Mutating a nanobody against a TUDOR domain-containing protein

The target is the hypervirulence associated protein TUDOR domain-containing protein from Saccharomonospora xinjiangensis.

Target sequence: MTEFKKGDRVRWDAGNQSSVGTVEEKITSETRAAGRTVRASEEHPQYLVRSEKTGRTAVHHPDKLHKAD

Starting nanobody, numbered sequentially along the chain: DVQLVESGGGSVQAGGSLRLSCAASGRTSSIFSMAWFRQAPGKEREFVVAITRSSGIASYADSVKGRFTISVDNAKDTVYLQMNSLKPEDTAVYYCAAELRGLSSDGGFDYWGLGTQVTVSS

Co-folded model of the target and the binder:
């Protein structure tokens, strides 16, 4: 069971590149984030992350995120 | 509408310090995060740091970690960038930016200041 907290440094793939950033929010219900409607639930949460390269936010499922050092 | 005004730029020798300020005005209660970007001549604008107002969580570009610190004064709707151990490659126009939640489709920043020049000489 993969779980992340606010402030965790994480890595994910975006297209042909790997991104590193910070977890800003755990999303557990339908909400607006990163310019779209995110359909998350308590059973299937998603995470708002901010890229340290671009400063842009994105929302990802936990299986797309990995802890970074 | 949100307006952002940067200040605190200037010239300093390598190894020196500067502190930038960005004062926000207008509909500031809608701001989710504030950020600093910079652009050197002939280069693309690059991300420096962002801070989320509600959590106080800051995200730094790797090139400035350990040298730059962002802080916020919510009573004044102002963010500060303390820049220490400055290097010539930090020379750029520094822009303040603000993000409103859910507005930008690319997760980017919605409002921008006009910038303040930072020059670091060797």
């Amino acid at each position: 069971m993969t779980e992340f907290k606010k402030g965790d440094r994480v890595r994910w793939d975006a297209g042909n590149q790997s991104s590193v950033g910070t977890v800003e929010e755990k999303i557990t219900s339908e909400t607006r984030a990163a310019g779209r409607t995110v359909r998350a639930s308590e059973e299937h949460p998603q995470y708002l992350v901010r890229s340290e390269k671009t400063g842009r936010t994105a929302v990802h499922h936990p299986d797309k995120l990995h802890k970074a050092d | 509408d949100v307006q952002l005004v940067e200040s605190g730029g200037g010239s300093v020798q390598a190894g020196g310090s500067l502190r930038l300020s960005c004062a926000a005005s207008g509909r500031t209660s809608s701001i989710f995060s504030m950020a600093w970007f910079r652009q050197a001549p002939g280069k693309e604008r690059e991300f420096v740091v962002a801070i989320t107002r509600s959590s106080g969580i800051a995200s730094y570009a790797d090139s400035v970690k350990g040298r730059f610190t962002i802080s916020v004064d919510n009573a004044k709707d102002t963010v500060y960038l303390q820049m220490n151990s400055l290097k010539p490659e930090d020379t750029a126009v520094y822009y303040c930016a603000a993000e409103l939640r859910g507005l930008s489709s690319d997760g980017g920043f919605d409002y921008w200041g006009l910038g303040t020049q930072v020059t670091v000489s060797s």

All structures and effects on binding are computational judgments of a predicted interface, not measurements.

1. T52V replaces a CDR2 threonine that hydrogen-bonds to target Glu24. This mutation in the binder is predicted to strengthen binding, and the variant becomes the baseline. Val52 rests against Glu24, and binder Arg101 gains a hydrogen bond to the backbone of target Arg32. Valine keeps threonine's branched shape, which suggests that fit matters more here than the hydroxyl.

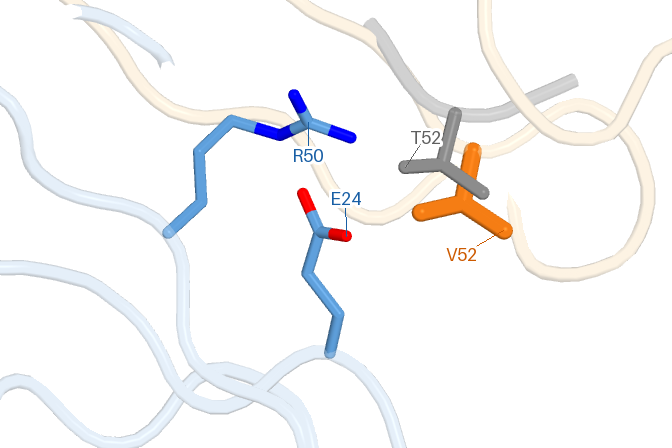
T52V beside target Glu24 and Arg50, with the old side chain gray, the new one orange and target residues blue. Dashes in these pictures mark polar contacts in a single prediction; only those that persist from model to model count as bonds in the text.

2. S105E+G107A alters CDR3, where Ser105 grazes target Ala34 and Gly35, and Gly107 shares a backbone hydrogen bond with target Thr57. When the pair is applied, binding is expected to weaken sharply, so the baseline stays. No reliable pose emerges. Either larger side chain might crowd the loop, but their effects cannot be separated.

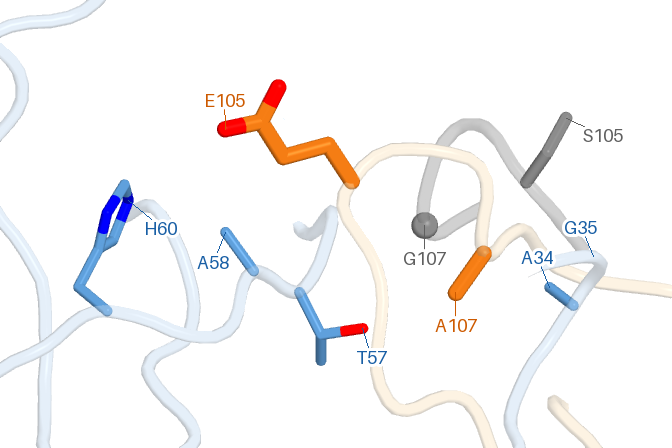
S105E+G107A with target Ala34, Gly35 and Thr57.

3. A50G+S59D+S104L changes Ala50 and Ser59 in CDR2, both lying against target Arg50, and Ser104 in CDR3, whose backbone bonds to that of target Gly35. Predicted affinity falls steeply, and the variant is dropped. The binder cannot be placed with confidence, so no contacts indicate which mutation is responsible.

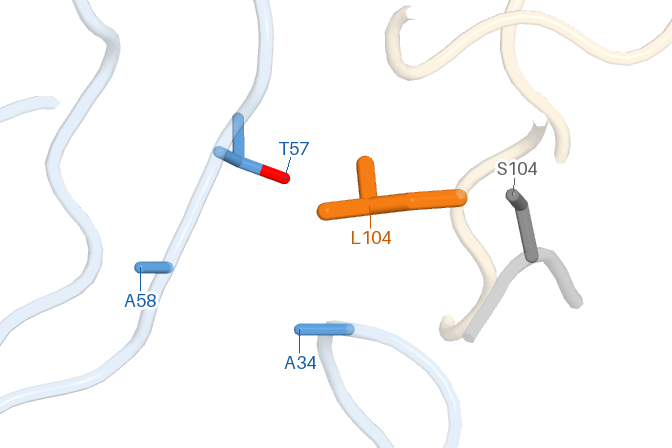
S104L laid onto the earlier design's pose, with target Ala34, Thr57 and Ala58.

4. G108Y+F109Y enlarges two CDR3 residues that make only light contact, Gly108 with target Arg56 and Phe109 with target Arg50 and Gly55. The pair is predicted to weaken binding and is not kept. Tyr108 leans on Arg56, and Tyr109 hydrogen-bonds to Arg50 and the Gly55 backbone. However, binder Ile57, Arg101 and Gly107 lose contacts with target Glu24, Arg32 and Thr57, respectively. Accommodating the tyrosines may cost more than their contacts return.

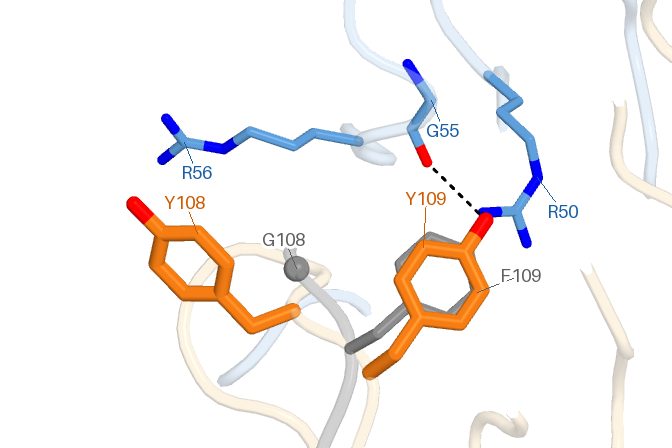
G108Y+F109Y with target Arg50, Gly55 and Arg56.

5. F32A+E99Q+D106S removes a CDR1 ring from target Leu48 and neutralizes Glu99 and Asp106 in CDR3, which form salt bridges with target Arg50 and Arg56, respectively. With these mutations, modelled binding strengthens, and the variant becomes the baseline. Ala32 has no stable contact, Gln99 hydrogen-bonds to target Arg50 and Thr57, and the Ser106 backbone bonds to Arg56. Binder Ser59 trades packing against Arg50 for a bond to target Thr22, while binder Arg101 loses its salt bridge to target Glu25. Glutamine can both donate and accept hydrogen bonds, which may suit this site, but no mutation is isolated.

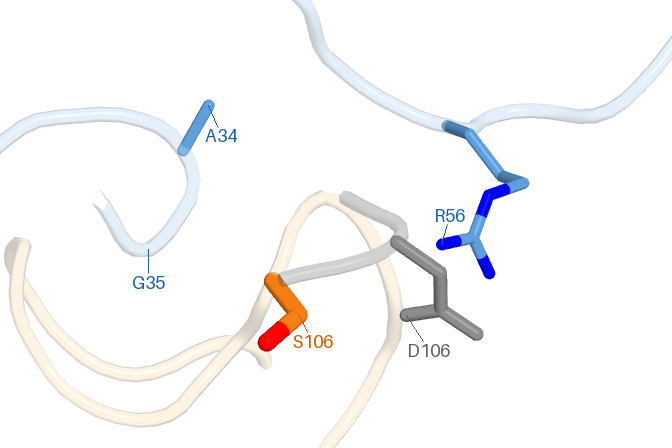
D106S with target Ala34, Gly35 and Arg56.

6. Q99S shortens the CDR3 side chain that bonds to target Arg50 and Thr57. Computed affinity drops sharply, and Gln99 stays. Ser99 holds no lasting contact, the pose shifts, and binder Ser59 loses its bond to target Thr22. Serine is probably too short to reach glutamine's partners.

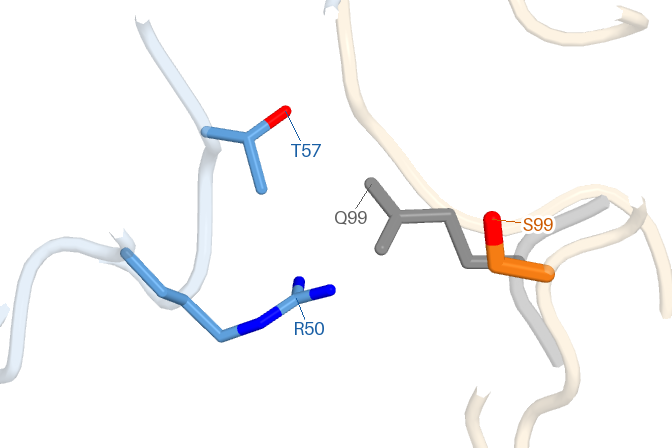
Q99S with target Arg50 and Thr57.

7. F109S removes the CDR3 ring that brushes target Arg50 and Gly55. The mutation is predicted to weaken binding greatly and is discarded. Ser109 makes no consistent contact, and binder Ser59 again loses its bond to target Thr22. These small changes hardly explain so large an effect; the ring may support the shape of CDR3 itself.

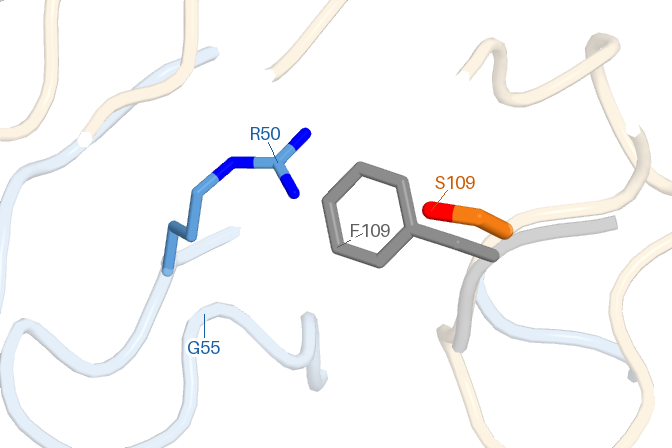
F109S with target Arg50 and Gly55.

8. A32F+S59T restores the CDR1 ring in place of Ala32, which has no stable contact, and adds a methyl group to CDR2 Ser59, which bonds to target Thr22. When both are applied, binding is expected to strengthen, and the variant becomes the baseline. Phe32 again meets target Leu48. Thr59 keeps the hydrogen bond and also packs against target Thr22, Arg50 and Glu52. Binder Arg101 regains its links to target Glu25 and Arg32, although binder Ser106 releases target Arg56. Added packing at either position could account for the gain.

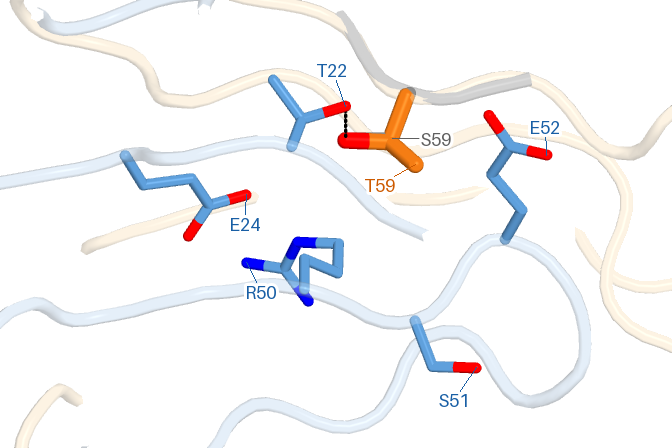
S59T with target Thr22, Arg50 and Glu52.

9. G107D+F109L replaces Gly107, bonded through its backbone to target Thr57, and Phe109, in slight contact with target Arg50 and Gly55. Predicted affinity goes down, and the baseline holds. Asp107 forms a salt bridge with target Arg56, but the backbone bonds to Thr57 disappear, as does the bond from binder Gln99 to Thr57. Leu109 has no steady partner. The new charge pair apparently cannot offset losing the Thr57 bonds, the ring, or both.

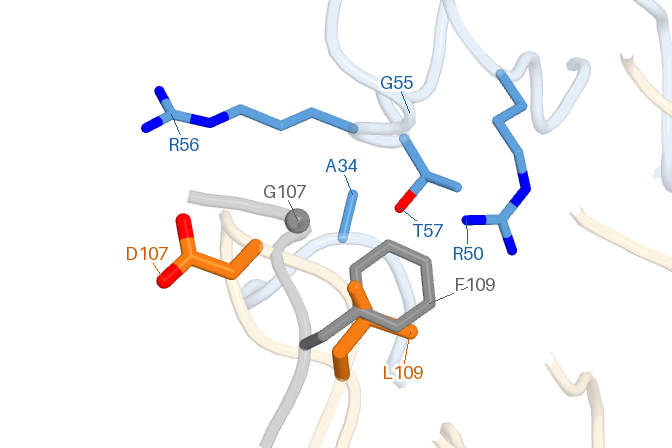
G107D+F109L with target Arg50, Gly55, Arg56 and Thr57.

10. S105Y puts a large ring where CDR3 Ser105 skims target Ala34 and Gly35. The mutation weakens modelled binding and is not carried forward. Tyr105 settles against target Ala33 and Leu48, while binder Arg101 and Gly102 lose hydrogen bonds to target Arg32, and binder Ser104 loses its bond to Gly35. The ring probably changes how the loop sits, though the lost bonds need not be the cause of the decline.

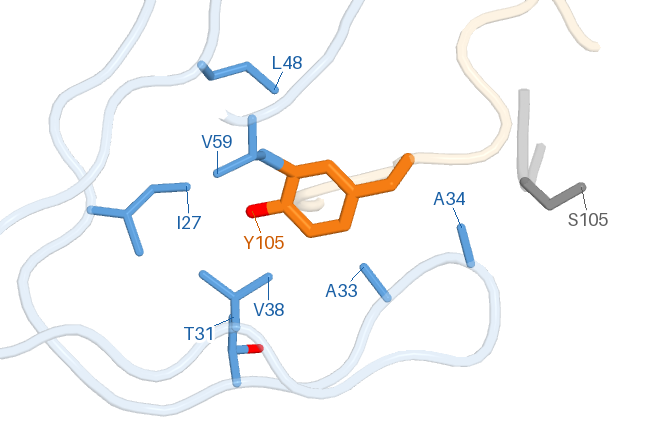
S105Y with target Ala33, Ala34 and Leu48, the old binder laid onto the new pose.

11. S33Y+G102H+S105P changes CDR1 Ser33, which hydrogen-bonds to target Arg50, CDR3 Gly102, whose backbone bonds to target Arg32, and the lightly engaged Ser105. With all three applied, binding is expected to weaken markedly, so none is kept. Tyr33 bonds to target Glu25 and lies against Arg50, His102 contacts target Ala33 and the Ala34 backbone, and Pro105 remains marginal. Binder Phe32, Gln99 and Arg101 lose their links to target Leu48, Thr57 and Glu25, respectively. The new contacts seem to displace more useful ones.

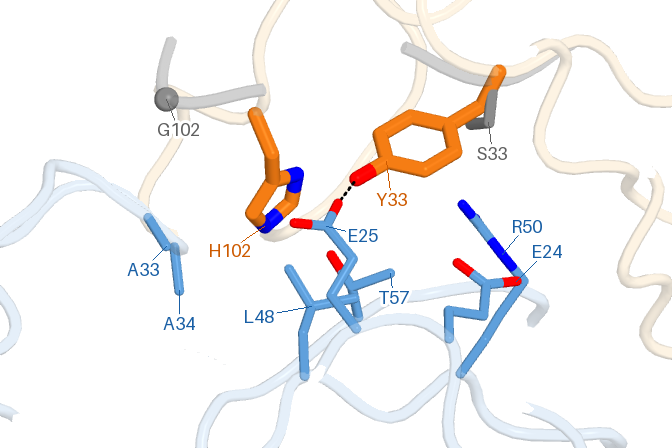
S33Y+G102H with target Glu25, Ala33, Ala34 and Arg50.

12. R101N replaces a CDR3 arginine that forms a salt bridge with target Glu25, rests on target Ala33 and bonds to the target backbone at Arg32 and Ala34. Computed affinity falls far below the baseline, and Arg101 stays. No dependable pose is found. Asparagine likely lacks the reach and charge to span these partners.

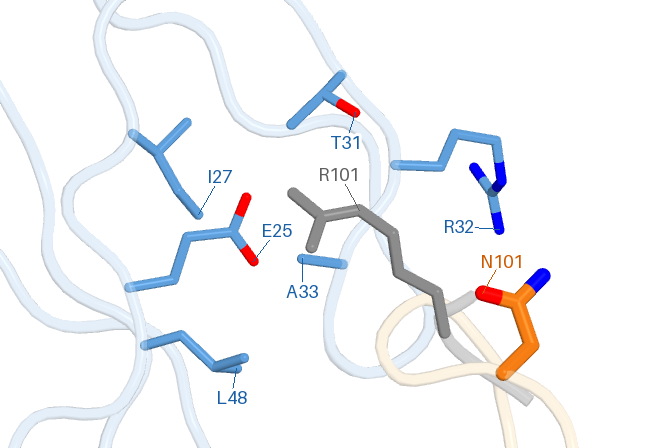
R101N with target Glu25, Arg32 and Ala33.

13. S33Y+I57H+S105Q alters Ser33, bonded to target Arg50, CDR2 Ile57, which lies against target Lys6 and Gly7, and Ser105, just touching target Ala34 and Gly35. The combination is predicted to weaken binding severely and is set aside. Its pose is uncertain. Both variants with Tyr33 fare poorly, hinting that bulk is unwelcome there, but both also change Ser105.

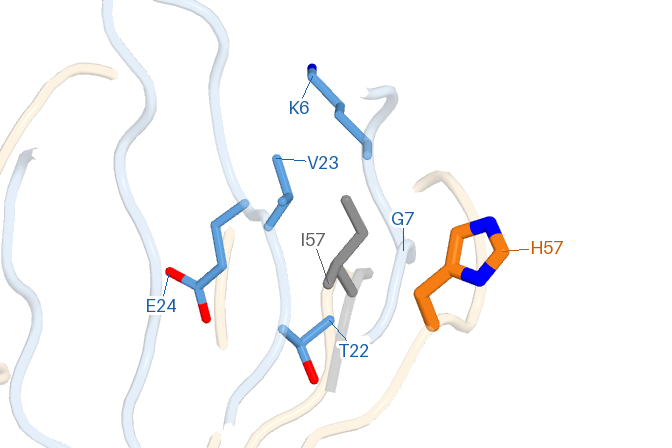
I57H with target Lys6, Gly7 and Glu24.

14. S33T+T59V+F109M changes three binder residues around target Arg50: Ser33 bonds to it, Phe109 grazes it, and Thr59 presses on it while bonding to target Thr22. When these are applied, modelled binding weakens greatly, and the baseline stands. No trustworthy pose results. Valine cannot make threonine's side-chain hydrogen bond, but either other mutation could matter as much.

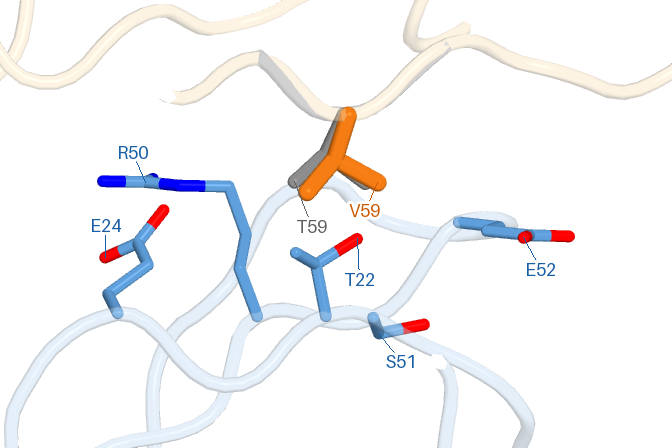
T59V laid onto the earlier design's pose, with target Thr22, Arg50 and Glu52.

15. S33D+I57N+T59Q places an acid at Ser33, next to target Arg50, and amides at Ile57, against target Lys6 and Gly7, and Thr59, bonded to target Thr22. Predicted affinity is much lower, and the variant is dropped. Without a reliable pose the cause is unresolved, though any attraction between Asp33 and Arg50 appears insufficient to carry the set.

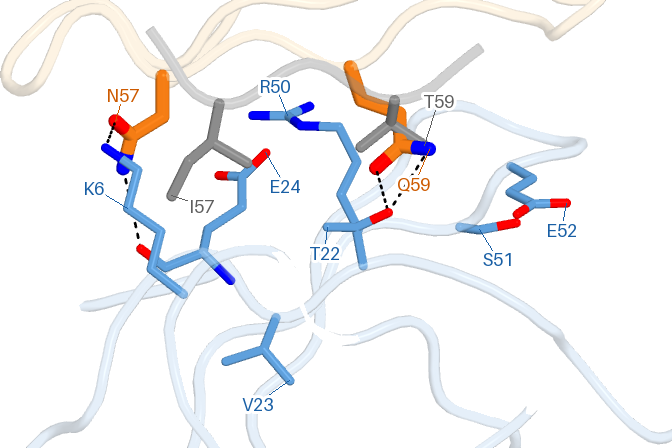
I57N+T59Q with target Lys6, Thr22, Arg50 and Glu52.

16. S105V+F109W enlarges two CDR3 residues with glancing contacts, Ser105 near target Ala34 and Gly35, and Phe109 near target Arg50 and Gly55. The pair is predicted to weaken binding and is not retained. Val105 only brushes Gly35, while Trp109 packs against Arg50. Binder Ser106 gains a bond to target Arg56, and binder Arg101 loses one to target Arg32. This exchange does not clearly explain the decline.

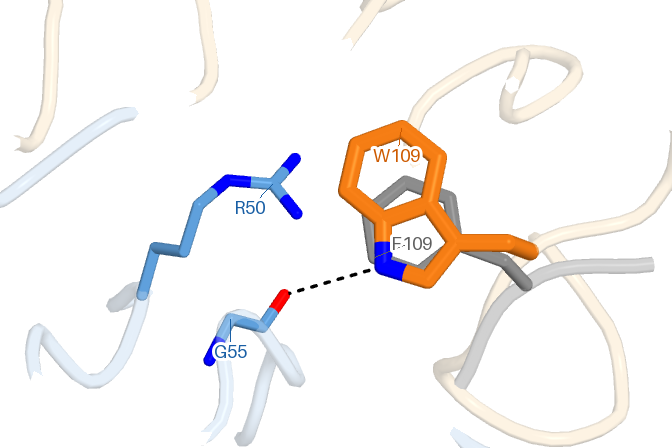
F109W with target Arg50 and Gly55.

17. L103V+G107P changes CDR3 Leu103, which scarcely reaches target Gly35, and Gly107, bonded through its backbone to target Thr57. With both applied, binding is expected to stay about the same, and the baseline is kept. Val103 grazes target Arg32. Pro107 preserves the Thr57 bonds and packs against target Ala34 and Arg56, suggesting that backbone pairing matters more than glycine itself. The three hydrogen bonds lost with S105Y are lost here too, so they are either dispensable or compensated.

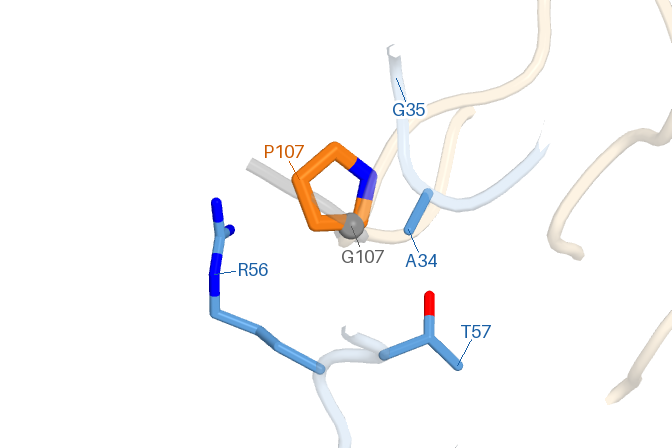
G107P with target Ala34, Arg56 and Thr57.

18. G102M+S104D replaces CDR3 residues whose backbones bond to target Arg32 and Gly35, respectively. Computed affinity is essentially flat, and the baseline remains. Met102 lies against Arg32, and Asp104 only skims Gly35. Binder Ile57 gains packing against target Glu24, and binder Ser106 a bond to target Arg56. These additions may balance the two lost backbone bonds.

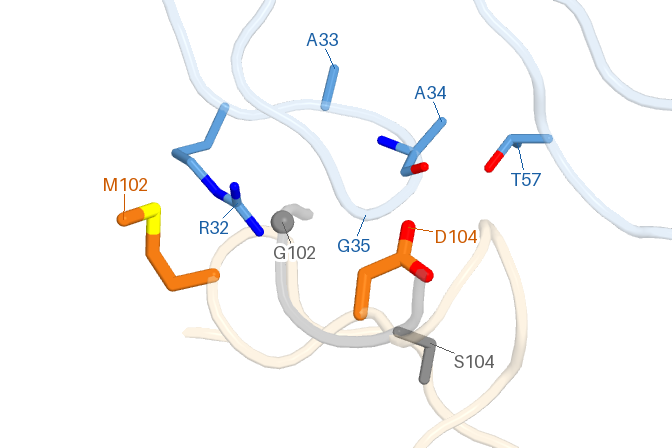
G102M+S104D with target Arg32, Ala34 and Gly35.

The best design overall is variant 8, which carries T52V+S59T+E99Q+D106S relative to the start. Its interface is modelled with confidence, and its predicted binding is far better than that of the starting nanobody.

Final sequence: DVQLVESGGGSVQAGGSLRLSCAASGRTSSIFSMAWFRQAPGKEREFVVAIVRSSGIATYADSVKGRFTISVDNAKDTVYLQMNSLKPEDTAVYYCAAQLRGLSSSGGFDYWGLGTQVTVSS

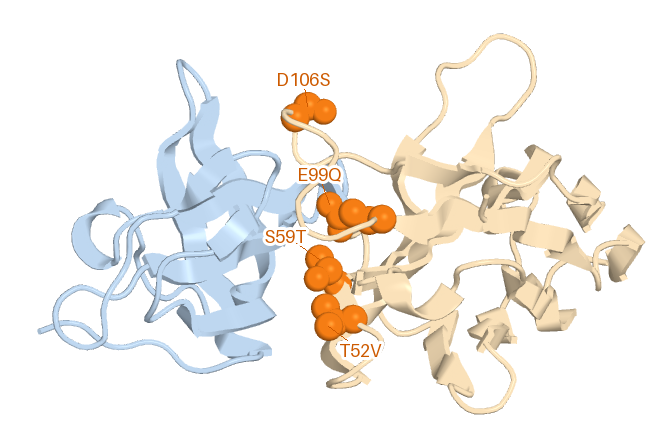
The final complex, with the target pale blue, the binder pale orange and side chains that differ from the start as orange spheres.

The predictions favor a binder that surrounds target Arg50 with neutral side chains. Binder position 99 calls for a polar residue long enough to reach both Arg50 and target Thr57, as glutamine does. Binder Ser33 and Thr59 supply compact hydrogen-bonding groups for target Arg50 and Thr22, although neither is tested alone. Nearby, hydrophobic binder residues provide packing: Val52 against target Glu24, Phe32 against target Leu48, and Ile57 against target Lys6 and Gly7. Framework Phe47 covers target Glu52 through Gly55 but is never varied.

In CDR3, the predictions favor a long, positive Arg101 for target Glu25 and the Arg32 to Ala34 backbone, a small serine at 105, phenylalanine at 109, and a residue at 107 that keeps backbone pairing with target Thr57. Positions 102 to 104 tolerate some substitutions without gain. The results argue against shortening binder Gln99 or Arg101, treating lightly touching residues such as Ser105 and Phe109 as free to change, and assuming that an extra ring or salt bridge will raise predicted affinity when it displaces existing contacts.